# A nanobody against the putative acetyltransferase YwnH

Our target was the putative phosphinothricin acetyltransferase YwnH from Neisseriaceae: MILSLATREELPEIVSIYNSTVASRQVTADLQPVTVAQREAWFQAHQRKNRPLYVLKDVSGCVIAWSSFSDYYPRAAYDRTAEISIYVHEQQRGKGLGRLVLTQMLERAPQLGIHKITAVIFAHNQPSLSLFEQFGFEQWGFLPQVCEWDNVLADIIILGKTV

The starting nanobody, numbered sequentially along its chain: QVQLVESGGALVQPGGSLRLSCAASGFTLSDYYTRWYRQAPGKEREWVAGMVRGGSYTSYEDSVKGRFTISRDDARNTVYLQMNSLKPEDTAVYYCNVLGRGSYWGQGTQVTVSS

The two are predicted to dock like this:
């Protein structure tokens, strides 16, 4: 299975996978599901050559995972630094798809002109931290209690890797 | 200075149980995320279990869910890994790790599951 660039027709499936992570409070800082309409500007922002949005599809053509490179910070000096996101379909977890996606994202980063990759992860999202650590990401930052919901304060880990 | 000391590793038969301990000094353990990792010979170190700073949430690697339990005794400043229904595949050196402003490791304790 190979990552391919996301098409507009695939955006509903991408949104559905994203929304499946909201209720757990383990993955995203969004507190409510998003709509396809709310993600249109985000989709357009990933039509840049060096900030792609990819999908992974099964043999039936269903989207089972997606991944993106986004701006780390919107200043020219950061152009070679990108933030990675990986989302795996809820029913496809535990099957090594996160490793498959991260492998392919790392292979592509140099060709996109990306020199540093950051991953912004809740400190309590231990499976995600473990995945990135296995690929040589290191802790570059710790942001204590910067997220809040339902009277819970959550910490953020910034993991980073060169290349 | 942060120091972590694991103990409780032993030889045990398949199906047996074992409780590992990790005593922390130089800091308050409940201020950190605590994790257990393991490393079998010739393999990469793998995450096994984790607990958030407040202790209200725990998570486990799929192969140990339902068999292993991470817990913490704040009065003793110690984190535990209760391992039940042990299998030969669980044979490894087990490490505790804390995560916060930095990441710190213990030196490990050997668990061997063999008939």
């Amino acid at each position: 299975m190979i990552l391919s660039l996301a098409t507009r027709e695939e955006l509903p499936e991408i949104v559905s996978i994203y929304n499946s992570t909201v209720a757990s409070r383990q993955v995203t800082a969004d507190l409510q599901p998003v709509t396809v309409a709310q993600r249109e500007a985000w989709f357009q922002a990933h039509q840049r050559k060096n900030r792609p949005l990819y999908v992974l599809k099964d043999v039936s053509g269903c989207v089972i995972a997606w991944s993106s490179f986004s701006d780390y910070y919107p200043r020219a000096a950061y152009d070679r630094t990108a933030e990675i996101s990986i989302y795996v379909h809820e029913q496809q977890r535990g099957k090594g798809l996160g490793r498959l996606v991260l492998t392919q994202m790392l292979e592509r980063a140099p060709q996109l002109g990306i020199h540093k990759i950051t991953a912004v992860i809740f400190a309590h999202n231990q499976p995600s931290l473990s995945l990135f650590e296995q690929f040589g990401f290191e802790q570059w930052g710790f942001l204590p209690q910067v997220c809040e919901w339902d009277n819970v304060l959550a910490d953020i880990i910034i993991l980073g890797k060169t290349v | 200075q942060v120091q972590l000391v694991e103990s409780g590793g032993a030889l045990v038969q398949p199906g047996g149980s074992l409780r590992l301990s990790c005593a922390a000094s130089g800091f308050t353990l409940s201020d950190y995320y605590t994790r257990w990792y393991r490393q079998a010979p010739g393999k990469e170190r793998e995450w096994v279990a984790g607990m958030v700073r407040g202790g209200s949430y725990t998570s486990y690697e799929d192969s140990v869910k339902g068999r292993f339990t991470i817990s913490r005794d704040d009065a003793r400043n110690t984190v535990y890994l209760q391992m039940n229904s042990l299998k030969p595949e669980d044979t490894a050196v087990y490490y505790c790790n804390v995560l916060g402003r930095g990441s710190y490791w213990g030196q490990g304790t050997q668990v061997t599951v063999s008939s």

All structures and binding effects here were computed rather than measured, and they could be mistaken.

## 1. S59V

The S59V variant's predicted affinity was far lower than that of the baseline, our starting design. Binder S59, in CDR2, had only grazed Q126 and P127 on a target helix. With valine, the model could not place the nanobody reliably. Trading a small hydroxyl for a branched, nonpolar group is a modest change, and such light contacts did not explain so large a loss.

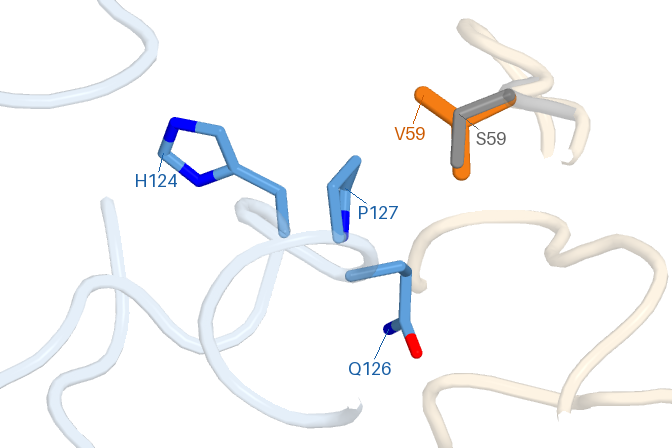
S59V laid onto the earlier design's pose near target H124, Q126 and P127, with the old side chain gray, the new one orange and target residues blue. These views use one predicted model apiece and draw its polar contacts as dashes; the text counts only contacts that most of the models share.

## 2. L99D

For the L99D variant, the computed affinity declined sharply. Binder L99, in CDR3, had rested against I157 on a target strand, one hydrocarbon side chain against another. Aspartate left us without a dependable model of the complex. Presumably a short, charged group was a poor substitute here, since it offers little nonpolar surface and is costly to pull out of water.

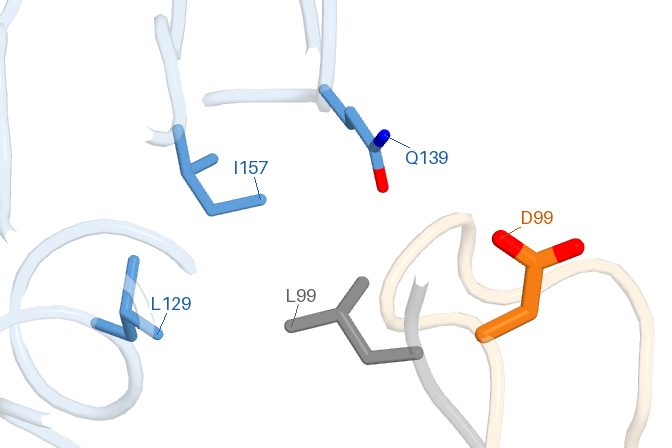
L99D laid onto the earlier design's pose, with target L129, Q139 and I157.

## 3. R53N

The model said R53N greatly weakened the interface. Binder R53, in CDR2, had formed a salt bridge with D155 on a target strand, and with asparagine no convincing binding arrangement emerged. Asparagine is both shorter and neutral, so we may have lost the reach, the charge pairing or both.

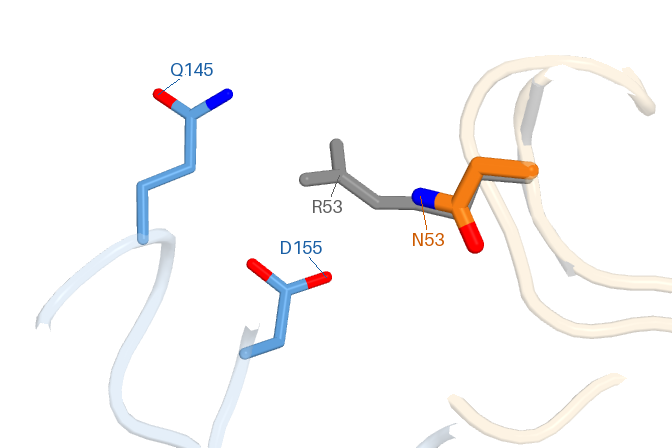
R53N laid onto the earlier design's pose, with target Q145 and D155.

## 4. G54D

Relative to the baseline, G54D was predicted to favor complex formation. Yet neither glycine nor aspartate at this CDR2 position touched the target consistently, so the contacts gave us no explanation. Aspartate might have steadied the loop, whose glycine allowed more freedom, but that was only a guess. G54D became the baseline.

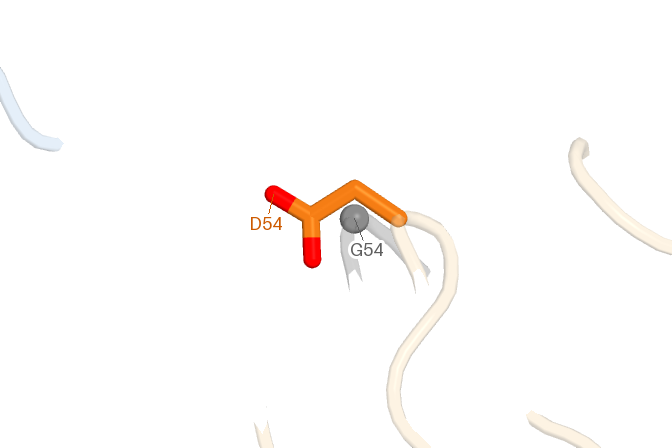
G54D, with no target residue close enough to be drawn.

## 5. G100Y

The G100Y variant's modelled affinity was much lower than the baseline's. Binder G100, in CDR3, had made a hydrogen bond through its backbone to Q139 on a target strand. Tyrosine kept that bond and also laid its side chain against target F142.

So here was an added contact in a poorer design. Glycine can adopt backbone angles that other residues find difficult, and it takes up almost no room. Perhaps the loop needed one of those properties more than it needed the aromatic contact.

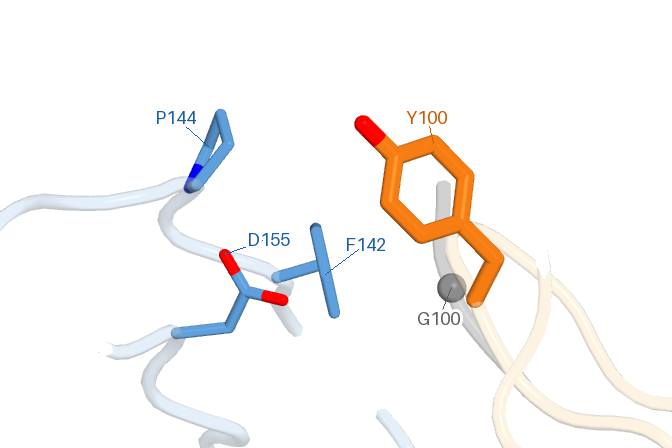
G100Y, with target F142, P144 and D155.

## 6. V52K

For the V52K variant, the predicted affinity fell steeply. Binder V52, in CDR2, had nestled against H124 in a target loop. With lysine, the nanobody's placement became uncertain. A compact, nonpolar side chain probably suited the histidine ring better than a long, flexible one ending in a charge.

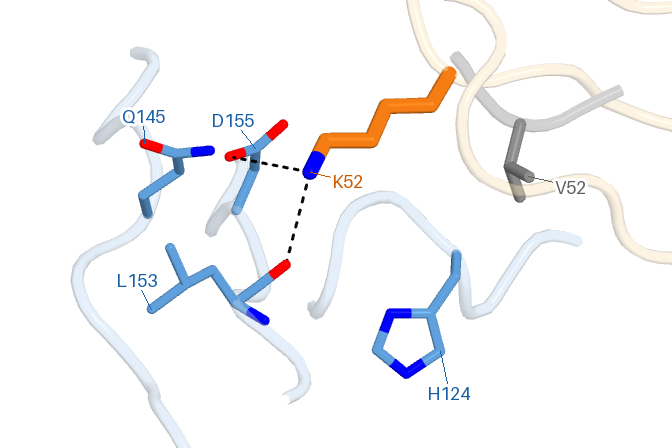
V52K, with target H124, Q145, L153 and D155.

## 7. Y33F

According to the model, Y33F severely weakened the interface. Binder Y33, in CDR1, had done two jobs: it lay against target A123, H124 and D155, and it hydrogen-bonded to D155. Phenylalanine produced no trustworthy complex.

Notice how small this replacement was. The ring stayed and only the hydroxyl went, which suggested that the bond to D155 mattered and that the ring alone was not enough.

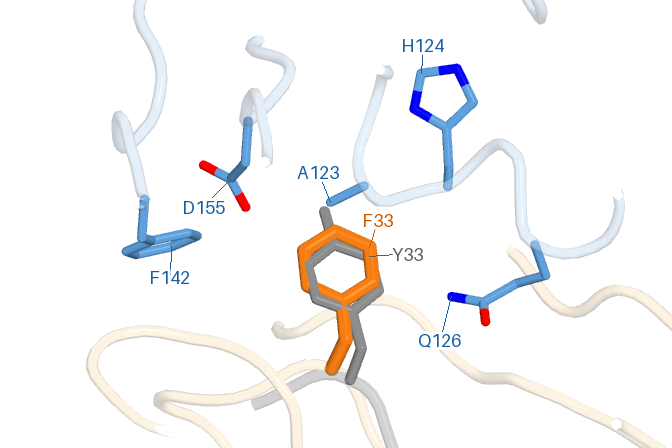
Y33F, with target A123, H124, Q126, F142 and D155.

## 8. R53K

Against the baseline, R53K was predicted to strongly disfavor complex formation. Arginine had paired with target D155, and although lysine kept the positive charge, the model found no reliable way to seat this variant. Arginine's broad, flat tip offers more hydrogen-bonding options than lysine's amine, which may have mattered in this particular background. We stayed with the G54D design.

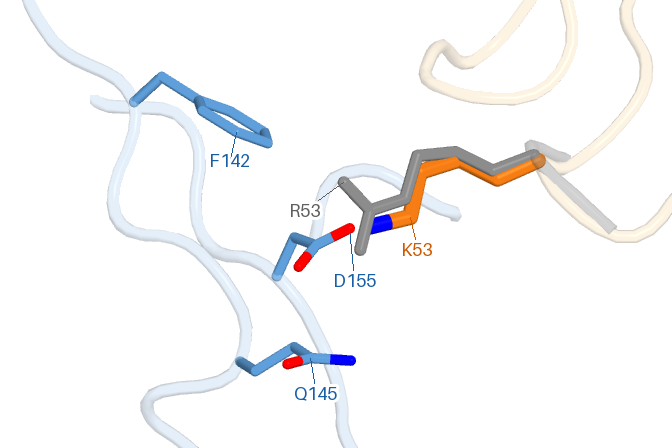
R53K laid onto the earlier design's pose, with target F142, Q145 and D155.

## 9. S59V

Made this time on the G54D baseline, S59V gave a higher predicted affinity. Serine had only brushed target Q126, whereas valine sat against both Q126 and P127. Elsewhere, the binder's framework residue W47 gained a hydrogen bond to Q126.

Valine's methyl groups plausibly suited the nonpolar proline ring. But remember that this same replacement had fared very badly in the starting design, and the only difference was G54D. Perhaps the better packing could pay off only once the overall fit was more secure. We carried G54D/S59V forward.

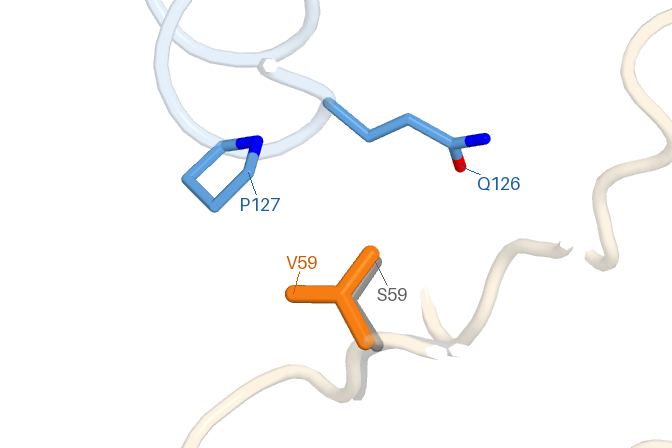
S59V, with target Q126 and P127.

## 10. L99Y

For the L99Y variant, the computed affinity improved. Leucine had leaned on target I157. Tyrosine kept that contact and extended it to A123 in the loop and to Q126 and L129 on the helix. It also hydrogen-bonded to Q126 and to the backbone of A123.

This site seemed to suit a large ring with a polar tip, able to cover nonpolar side chains and still reach hydrogen-bonding partners. That reading also fitted the poor showing of aspartate, which was polar but had neither the length nor the ring. G54D/S59V/L99Y became the baseline.

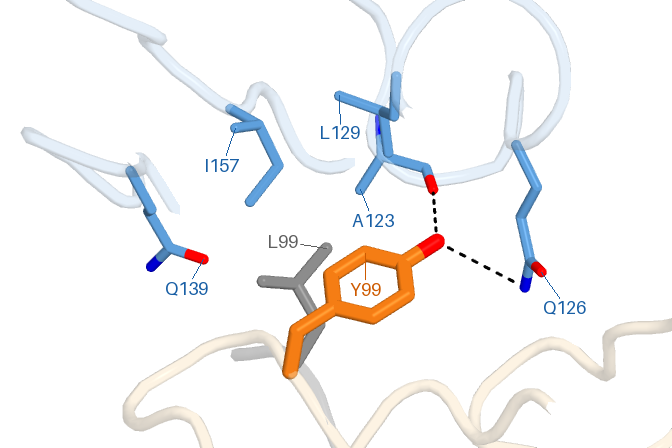
L99Y, with target A123, Q126, L129, Q139 and I157.

## 11. R53K

On this baseline, the model said R53K left the interface about as strong as before. Lysine formed a salt bridge with target D155, just as arginine had.

Compare that with variant 8, where the same replacement was very costly. With V59 and Y99 now in place, the interface may have had enough support to tolerate a different positive side chain. With no gain to show for lysine, we kept arginine.

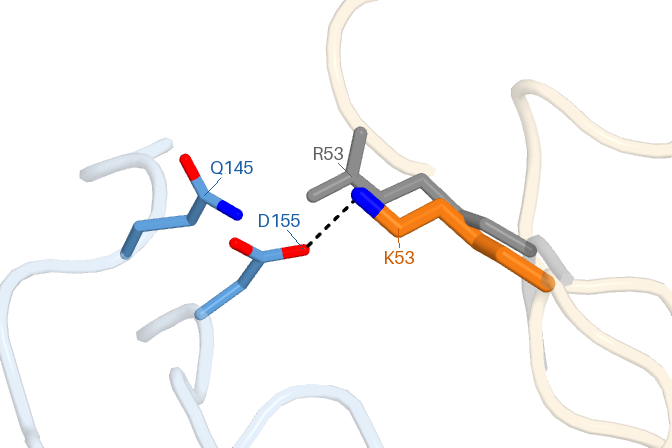
R53K, with target Q145 and D155.

## 12. Y57G

Relative to the baseline, Y57G left predicted complex formation essentially unaffected. Binder Y57, in CDR2, had rested on target Q26 in the starting design, but by now it only skimmed the loop residues Q26 and H124. Glycine made no lasting contact. Since a whole ring could go at no apparent cost, those glancing contacts probably contributed little. The baseline retained Y57.

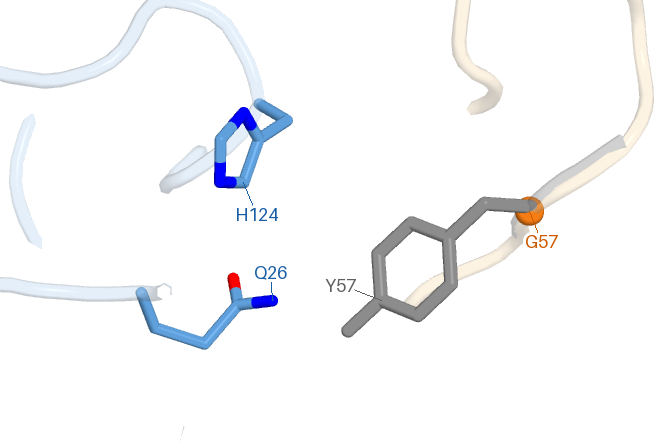
Y57G, with target Q26 and H124.

## 13. G100D

The G100D variant's expected affinity was far below the baseline's. Like glycine, aspartate held the backbone hydrogen bond to target Q139, but the neighboring binder residue Y99 lost its contact with target A123. Adding a side chain may have shifted CDR3 enough to disturb that tyrosine. As with G100Y, keeping the backbone bond did not suffice.

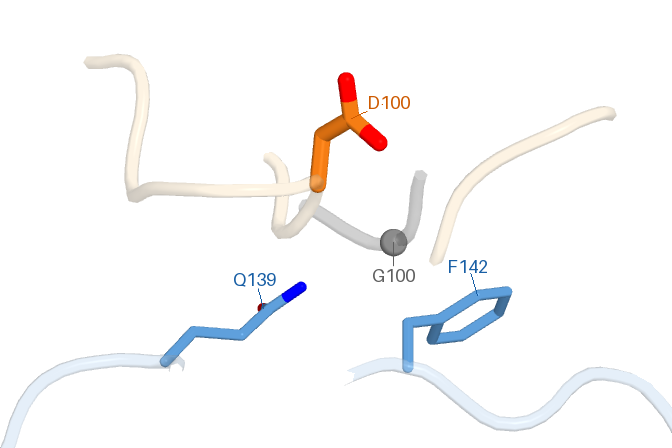
G100D, with target Q139 and F142.

## 14. G100L

For the G100L variant, the modelled affinity dropped heavily. Where glycine had bonded to target Q139, leucine gave no dependable complex at all. We had now seen aromatic, acidic and aliphatic side chains all fare badly here. That pointed to a need for glycine's small size or backbone freedom, rather than to a dislike of any one chemistry.

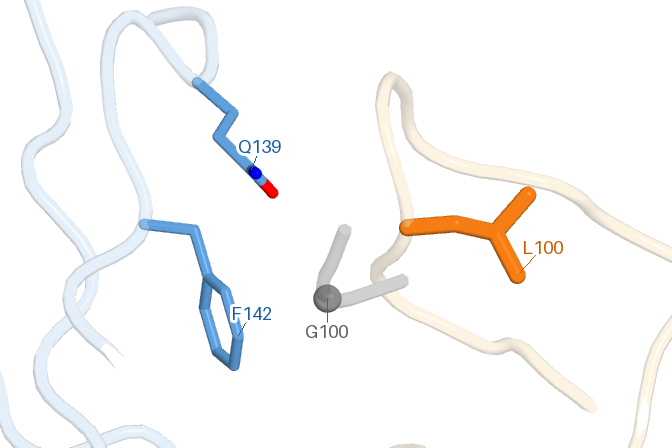
G100L, with target Q139 and F142.

## 15. R35L

The model said R35L weakened the interface drastically. Binder R35, in CDR1, had lain against Q126 and formed a salt bridge with E133, both on the target helix. With leucine, the binding arrangement could not be pinned down. Leucine is shorter and cannot pair with a carboxylate, so the lost salt bridge was a likely cause, though the contact with Q126 may have counted too.

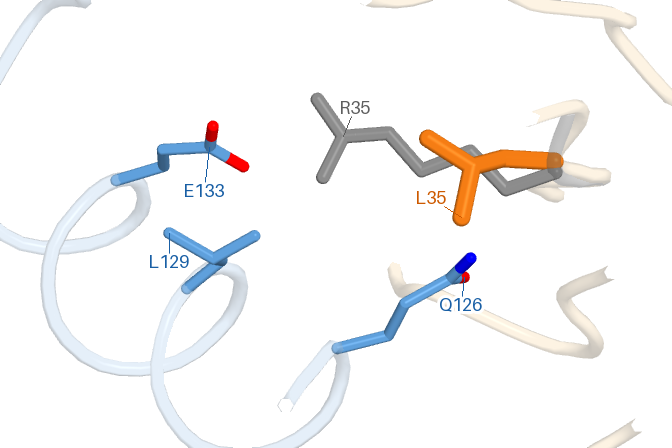
R35L laid onto the earlier design's pose, with target Q126, L129 and E133.

## 16. Y57L

Compared with the baseline, Y57L made little difference to predicted complex formation. Tyrosine had made only slight contact with target Q26 and H124, and leucine had no persistent contact. Together with the glycine result, this suggested a position at the margin of the interface. The baseline stayed as it was.

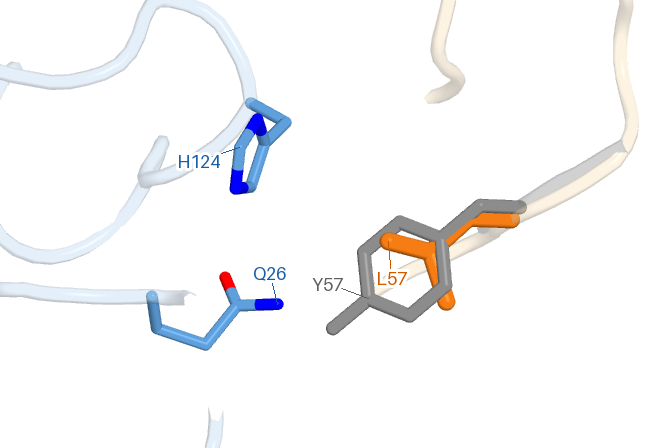
Y57L, with target Q26 and H124.

## What this target wants from a binder

Our best design was G54D/S59V/L99Y, with a confidently modelled interface and far better predicted binding than the start: QVQLVESGGALVQPGGSLRLSCAASGFTLSDYYTRWYRQAPGKEREWVAGMVRDGSYTVYEDSVKGRFTISRDDARNTVYLQMNSLKPEDTAVYYCNVYGRGSYWGQGTQVTVSS

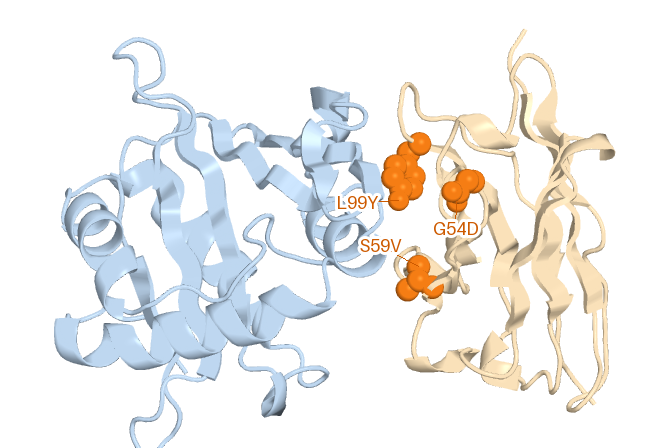
The whole final complex, with the target pale blue, the binder pale orange and the side chains that differ from the start as orange spheres.

The predictions favored positive partners for the target's acidic residues D155 and E133. Binder R53 paired with D155, and R35 with E133. Each acid also took a hydrogen bond from a binder tyrosine, Y33 and framework Y37 respectively. Lysine served at position 53 only in the more developed design, so arginine was the safer choice.

Around the target helix and its neighboring loop, the predictions favored close packing with well-placed hydrogen bonds. That meant compact, nonpolar V52 against target H124, and V59 against Q126 and P127, at least with D54 present. It also meant Y99 spanning target A123, Q126, L129 and I157. Binder W47 lay along the helix and R101 ended up against target F142, although neither they nor Y37 were varied.

The predictions also favored glycine at binder position 100, beside target Q139, and aspartate at 54, for reasons the contacts did not reveal. Position 57 was tolerant. They argued against removing the Y33 hydroxyl, putting neutral residues at 35 or 53, introducing lysine at 52 or aspartate at 99, and adding a side chain at 100. And as S59V and R53K showed us, a replacement's predicted effect could depend on the rest of the binder.